# Molecular recognition of a bacterial TIGR02647 family protein by a minibinder

The target is a TIGR02647 family protein from bacteria.

Target sequence: MLTPPPKLTPDLVAELNFLAHYDLDTMQEGIKVHKDAEPAVIAAVQRLHDKKLVTLADGGYLTALGREVAEALQSTLTILAAK

Starting binder sequence: NNNSSDEDDDNPNFQTISSKSKFNKKAKEITKILMDALDLAQKLIETDAEVRRRYDARIRRLLEAGKLSPLNVIKSYLGFFFEVKLLLKARKAQ

The predicted pose of the binder on its target:
């Protein structure tokens, strides 16, 4: 095994949950995290910005790289949720 | 600031996540889906030679393309979840 599978830590899950909220049918949807949101959400969005997946420290638009991840995530969730 | 900004800065398509949003309910739903799939995939990678070979092939593809990075492993692994589902479905049909 070249690399172990990634572990879904609480931090990674929070990041994926934020990305899952983007409407991928439009290029113009932005999301911003209000200062009264849960601290874990605020921190997750900052980490996404540090990884260059969103455009602003409080969210904004998906970057090109962020859109690639969000598309893979939402496609996978759709398939996994199908019964 | 005022009147010199593009409409994009005030785009009505911006949604806000706050303490009052329904974000947390959707987040719990997503978490359950991912954790169930991850638990299954991790068990199968450890115990099933075909699943492990398919996982290793995905990682080898990234390595050979010069694209092995933490982000790319995560992206590839997201796709791996439904490959495992397809494999299990095919085995059930036999």
């Amino acid at each position: 095994m070249l690399t172990p599978p990634p572990k879904l830590t609480p931090d990674l899950v929070a990041e994926l949950n934020f990305l899952a909220h983007y409407d991928l049918d439009t290029m113009q949807e932005g999301i911003k995290v209000h200062k009264d949101a849960e601290p874990a959400v605020i921190a997750a969005v900052q980490r996404l910005h540090d990884k260059k997946l969103v455009t602003l420290a409080d969210g904004g638009y998906l970057t090109a790289l962020g859109r690639e991840v969000a598309e893979a995530l939402q496609s996978t969730l759709t398939i996994l949720a199908a019964k | 600031n005022n009147n010199s900004s593009d409409e994009d800065d005030d785009n009505p398509n911006f949604q806000t996540i706050s303490s009052k949003s329904k974000f947390n309910k959707k987040a719990k739903e997503i978490t359950k889906i991912l954790m169930d799939a991850l638990d299954l995939a991790q068990k199968l990678i450890e115990t099933d030679a075909e699943v492990r070979r398919r996982y290793d092939a995905r990682i080898r593809r990234l390595l050979e393309a010069g694209k092995l990075s933490p982000l790319n492993v995560i992206k590839s692994y997201l796709g791996f979840f439904f490959e495992v589902k397809l494999l299990l479905k095919a085995r059930k049909a036999q």

All structures and binding effects here are model predictions, and experiments might show something different.

## Round 1: T31→D

T31, in the binder's first helix, rests against target V13 and hydrogen-bonds to N17. Mutation to aspartate brings a large predicted gain, and this variant becomes the template.

D31 only grazes those residues, but binder I30, L34 and M35 gain contacts with target A20, V13 and P10, respectively. Binder S19 loses target D36, and binder F23 loses F18. The benefit may come from a resettling of the helix.

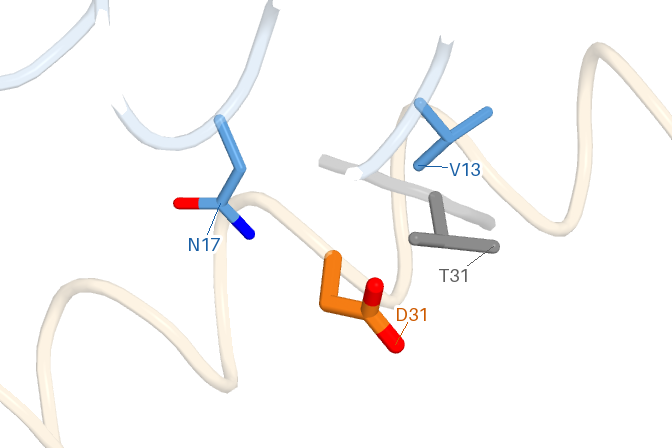
T31→D beside target V13 and N17, with the old side chain gray, the new one orange and target residues blue. Only one of the repeated predictions is pictured each time, with dashes for its possible hydrogen bonds; some don't hold up in repeat predictions, and the text doesn't count them.

## Round 2: F23→Y

Binder F23, earlier in the same helix, lies against target H21. Tyrosine underperforms in silico, so the template stands.

The new ring touches target F18, H21 and V41, and binder S19 recovers its hydrogen bond to D36. These contacts do not explain the loss, although the added hydroxyl finds no target partner and may be costly to bury.

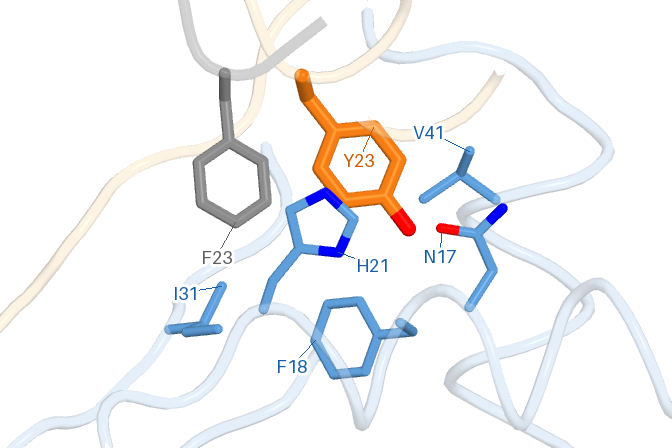
F23→Y among target F18, H21 and V41.

## Round 3: I74→L

In the binder's third helix, I74 meets target L12 and V69. Exchanging it for its isomer causes a large predicted loss, and isoleucine stays.

L74 keeps target L12 but trades V69 for P6, while binder L34, M35 and H-1 neighbor L38 each lose a contact in the target's T9–V13 stretch. Moving the side-chain branch may shift how this template sits on the target.

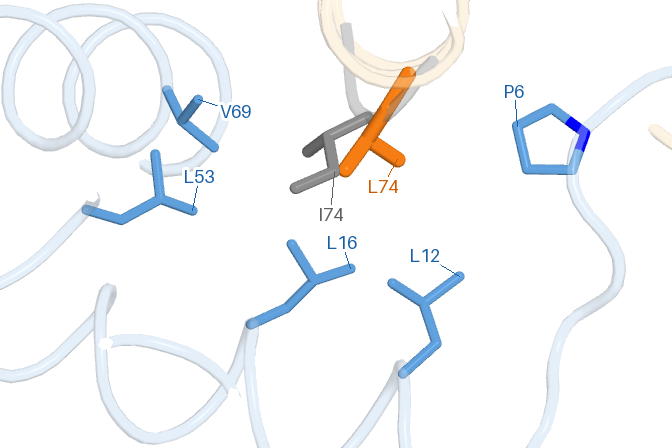
I74→L with target P6, L12 and V69.

## Round 4: D8→E/Y77→V

Binder loop residue D8 touches target K32. Y77, in the third helix, contacts target P6, L8 and L12 and hydrogen-bonds to the P6 backbone. The pair gives a predicted loss and is set aside.

E8 has no lasting partner, and V77 retains only target L8 and L12. Binder N13 also loses its backbone bond to target G30. Either mutation could be responsible.

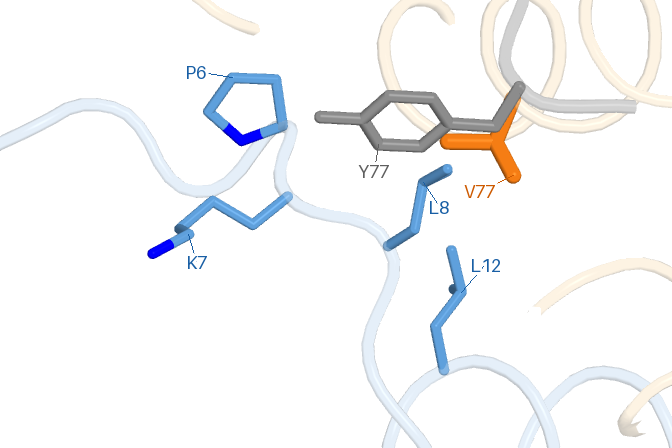
Y77→V beside target P6, L8 and L12.

## Round 5: L34→W

L34, in the binder's first helix, sits against the hydrophobic target residues V13, L16 and L77. Tryptophan underperforms by a wide margin in silico, and the template keeps leucine.

The complex cannot be modelled reliably, so the new contacts are unknown. The indole ring is plausibly too bulky for this space.

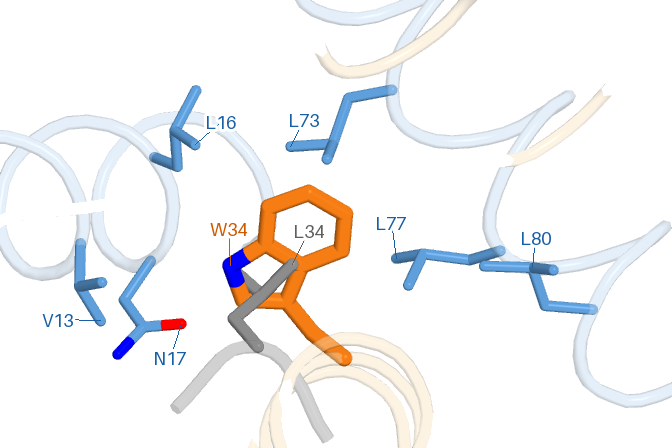
L34→W among target V13, L16 and L77.

## Round 6: L38→H

One turn further along, binder L38 touches target L8, T9, P10 and V13. Histidine yields a predicted gain and enters the template.

H38 contacts only target L8. Elsewhere, binder D31 now lies against target V13 and hydrogen-bonds to N17, and binder F23 reaches V41. A more polar residue here may let the earlier part of the helix seat more favorably.

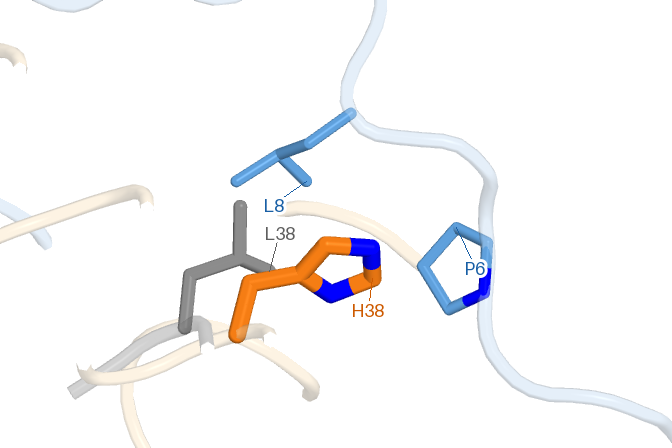
L38→H near target P6 and L8, with the old binder superimposed on the new pose.

## Round 7: F23→Y

In the current template, binder F23 contacts target F18, H21 and V41. The tyrosine variant outperforms it in silico and is carried forward.

Y23 preserves those contacts and adds a hydrogen bond to the backbone of target F18. That bond is absent in round 2, suggesting that the hydroxyl pays off only when the pose offers it a partner.

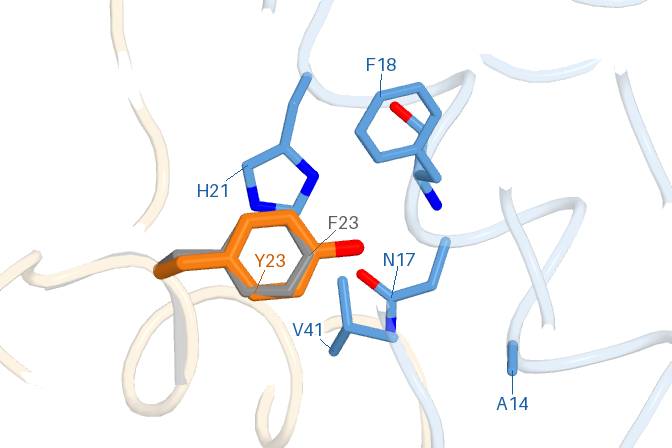
F23→Y with target F18, H21 and V41.

## Round 8: N11→L/K26→Q

Binder loop residue N11 has no persistent target contact, while K26, in the first helix, leans on target H21. Predicted binding is essentially unchanged, and neither mutation is kept.

L11 likewise finds no partner, and Q26 only brushes H21. The lysine contact appears to contribute little.

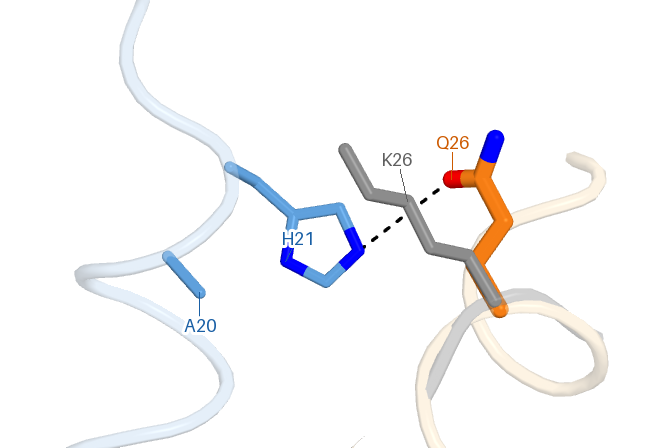
K26→Q beside target A20 and H21.

## Round 9: I74→M/Y77→I

On the binder's third helix, I74 touches target P6 and L12, and Y77 touches P5, P6 and L8. The double mutant is level with the template in silico and does not replace it.

Flexible M74 spreads across target L12, E15, L16, L53 and V69, whereas I77 retains only L8. Broader packing at one position may offset narrower packing at the other, but the effects cannot be separated.

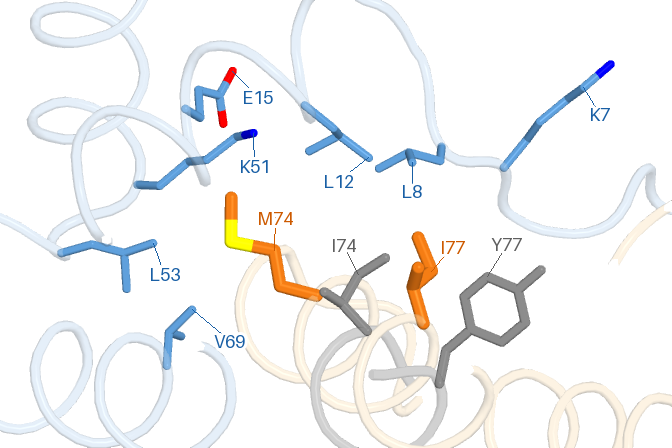
I74→M/Y77→I among target L8, L12, E15, L53 and V69.

## Round 10: R60→G

R60, in the binder's second helix, scarcely reaches target M1. Removing its side chain makes no appreciable predicted difference, and arginine stays.

G60 makes no consistent contact with the target. So marginal an interaction with the chain terminus is probably dispensable.

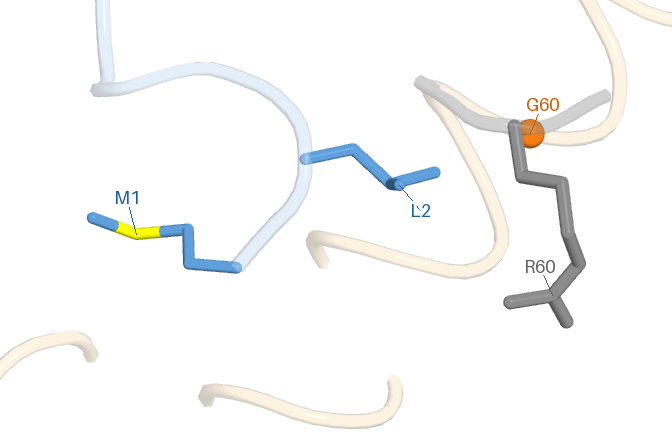
R60→G near target M1 and L2.

## Round 11: T16→F

T16, on the binder's strand, lightly touches target K32 and H34. Phenylalanine is neutral in silico and is not adopted.

The ring lies against target K32, while binder S18 loses its contact with H34. The strand pairs with the target through backbone hydrogen bonds, which may leave this side chain a minor role.

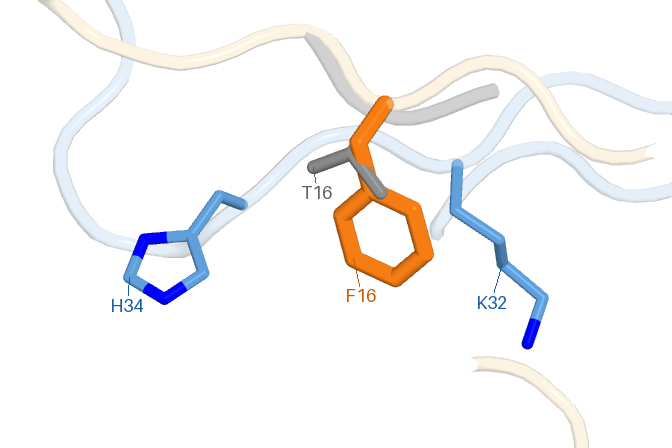
T16→F beside target K32 and H34.

## Round 12: K26→M

Binder K26 rests on target H21 from the first helix. With methionine there is neither a predicted gain nor a loss, so the template is retained.

M26 touches the same histidine. As in round 8, the positive charge seems unnecessary.

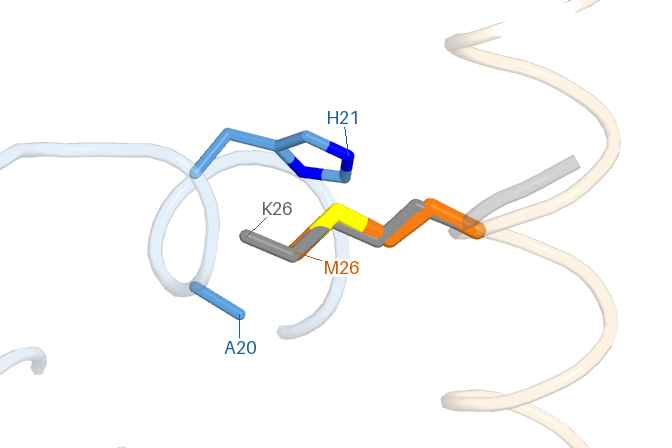
K26→M with target A20 and H21.

## Round 13: V73→Q

V73, in the binder's third helix, contacts target P6. The glutamine variant roughly matches the template in silico, and valine remains.

Q73 only skims target T3 and P6. Contacts gained elsewhere, including a hydrogen bond from binder Y55 to the target T3 backbone, may compensate for the looser packing.

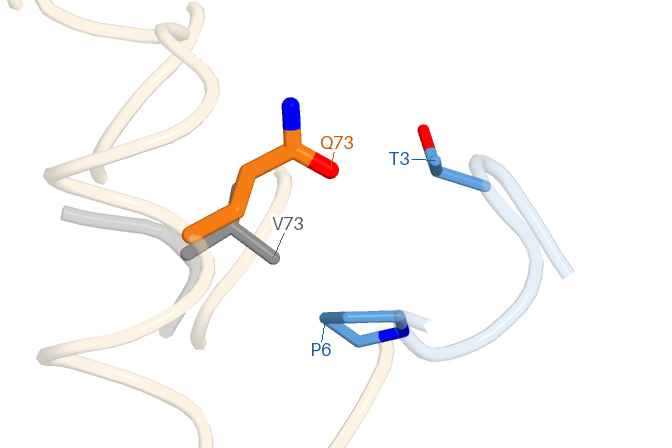
V73→Q near target T3 and P6.

## Round 14: N24→R

N24, in the binder's first helix, makes glancing contact with target E38. Arginine leaves predicted binding about the same and is not carried forward.

R24 does form a salt bridge with E38. The attraction may be cancelled by the cost of desolvating the charges and ordering a long side chain.

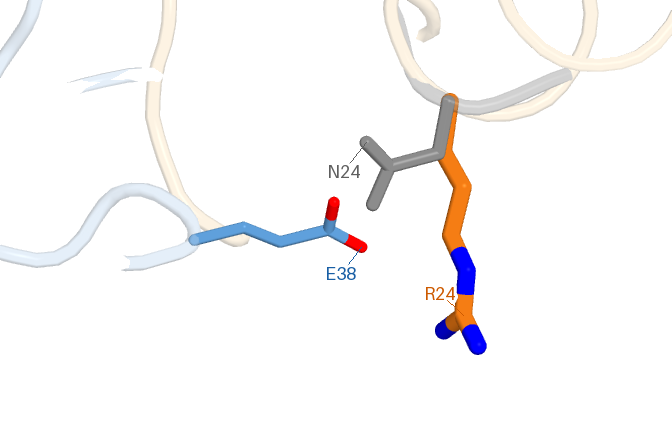
N24→R beside target E38.

## Round 15: I74→L/F82→A

Both positions lie in the binder's third helix, I74 against target P6 and L12, and F82 against target I79. Together the mutations produce a predicted gain, and both join the template.

L74 keeps only target L12. A82 touches target T76 and I79, and its backbone hydrogen-bonds to T76. Binder A37 also reaches target L80, and binder D9 forms a salt bridge with K32. A smaller residue at 82 may allow a closer approach. However, leucine's large predicted loss in round 3 belongs to a different template, so neither mutation can be credited alone.

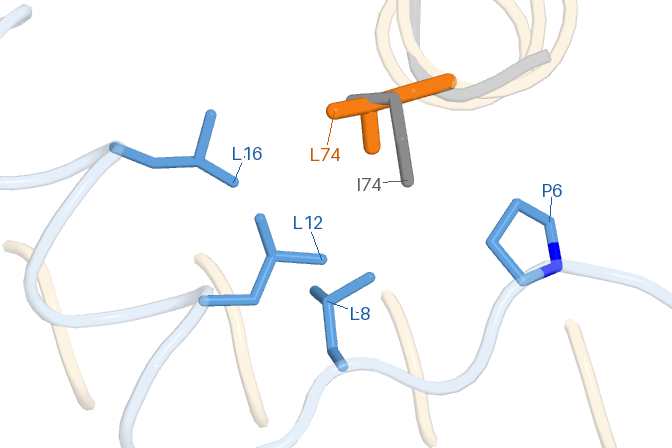
I74→L among target P6, L8, L12 and L16.

## Round 16: S18→D

S18, in the loop after the binder's strand, touches target H34. The prediction hardly moves with aspartate, and serine is retained.

D18 keeps the histidine contact, though the salt bridge from binder D9 to target K32 disappears. Either small polar residue seems acceptable here.

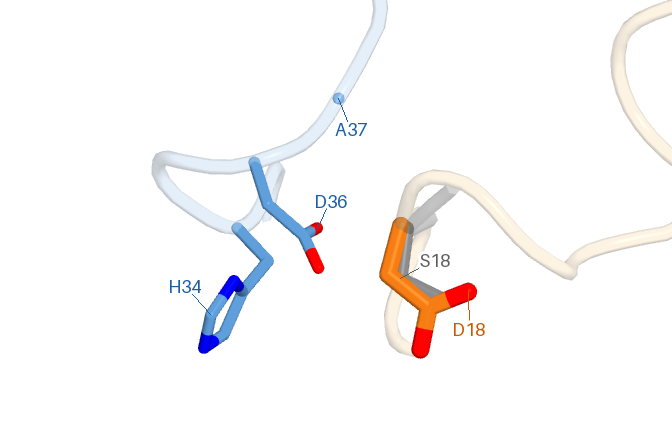
S18→D near target H34, D36 and A37.

## Round 17: L78→E

L78, in the binder's third helix, nestles against target L16 and L73, and its backbone hydrogen-bonds to T76. Glutamate incurs a large predicted loss and is discarded.

E78 gives up those interactions and touches only target A72. Binder I45 and Y55 also lose contacts with the target's N-terminal segment. The likely cause is a carboxylate facing a hydrophobic surface that cannot replace its hydration.

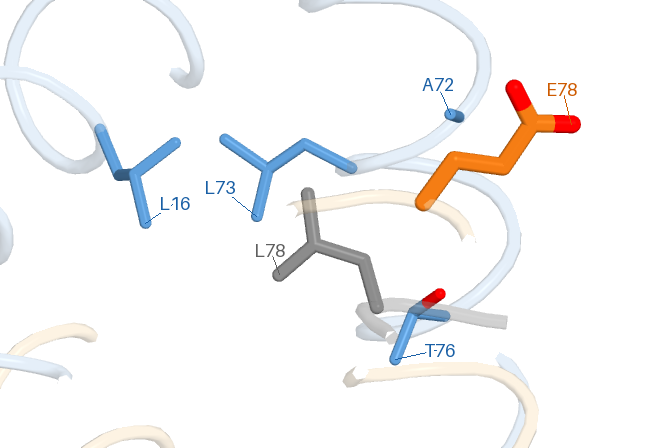
L78→E among target L16, A72, L73 and T76.

## What the target asks of a binder

The best design is the template from round 15. It carries F23→Y/T31→D/L38→H/I74→L/F82→A and far outperforms the start in silico, with a confidently modelled interface.

Final binder sequence: NNNSSDEDDDNPNFQTISSKSKYNKKAKEIDKILMDAHDLAQKLIETDAEVRRRYDARIRRLLEAGKLSPLNVLKSYLGFFAEVKLLLKARKAQ

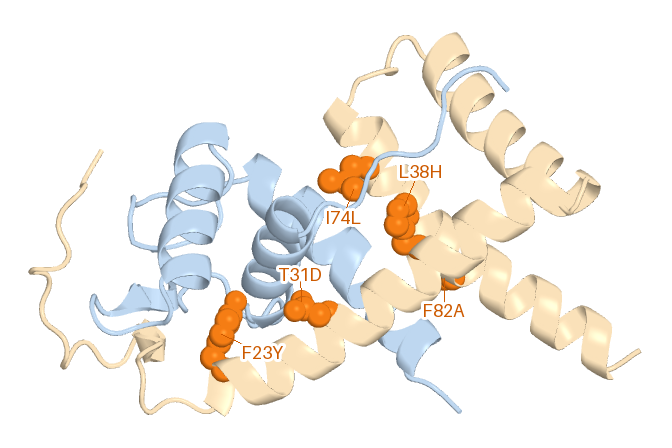
The final complex, with the target pale blue, the binder pale orange and side chains that differ from the start as orange spheres.

The predictions favor a hydrophobic center, with medium-sized aliphatic side chains at binder 34 and 78 facing target L16 and L73. Tryptophan at 34 and glutamate at 78 are strongly disfavored. In the model, binder Q15 and I17 also pair with the target backbone at G30, K32 and H34, while binder Y55 and Y77 hold the proline-rich N-terminal segment, although none of these is mutated alone.

Around that center, the predictions favor aspartate at binder 31 near target N17, histidine at 38 beside target L8, and tyrosine at 23 when its hydroxyl can reach the target F18 backbone. Leucine at 74 and alanine at 82 are favored as a pair. The mutations tried at binder 11, 16, 18, 24, 26, 60 and 73 offer no predicted advantage, even when they add a salt bridge. Positions 23 and 74 show that a mutation's predicted outcome can depend on the changes that accompany it.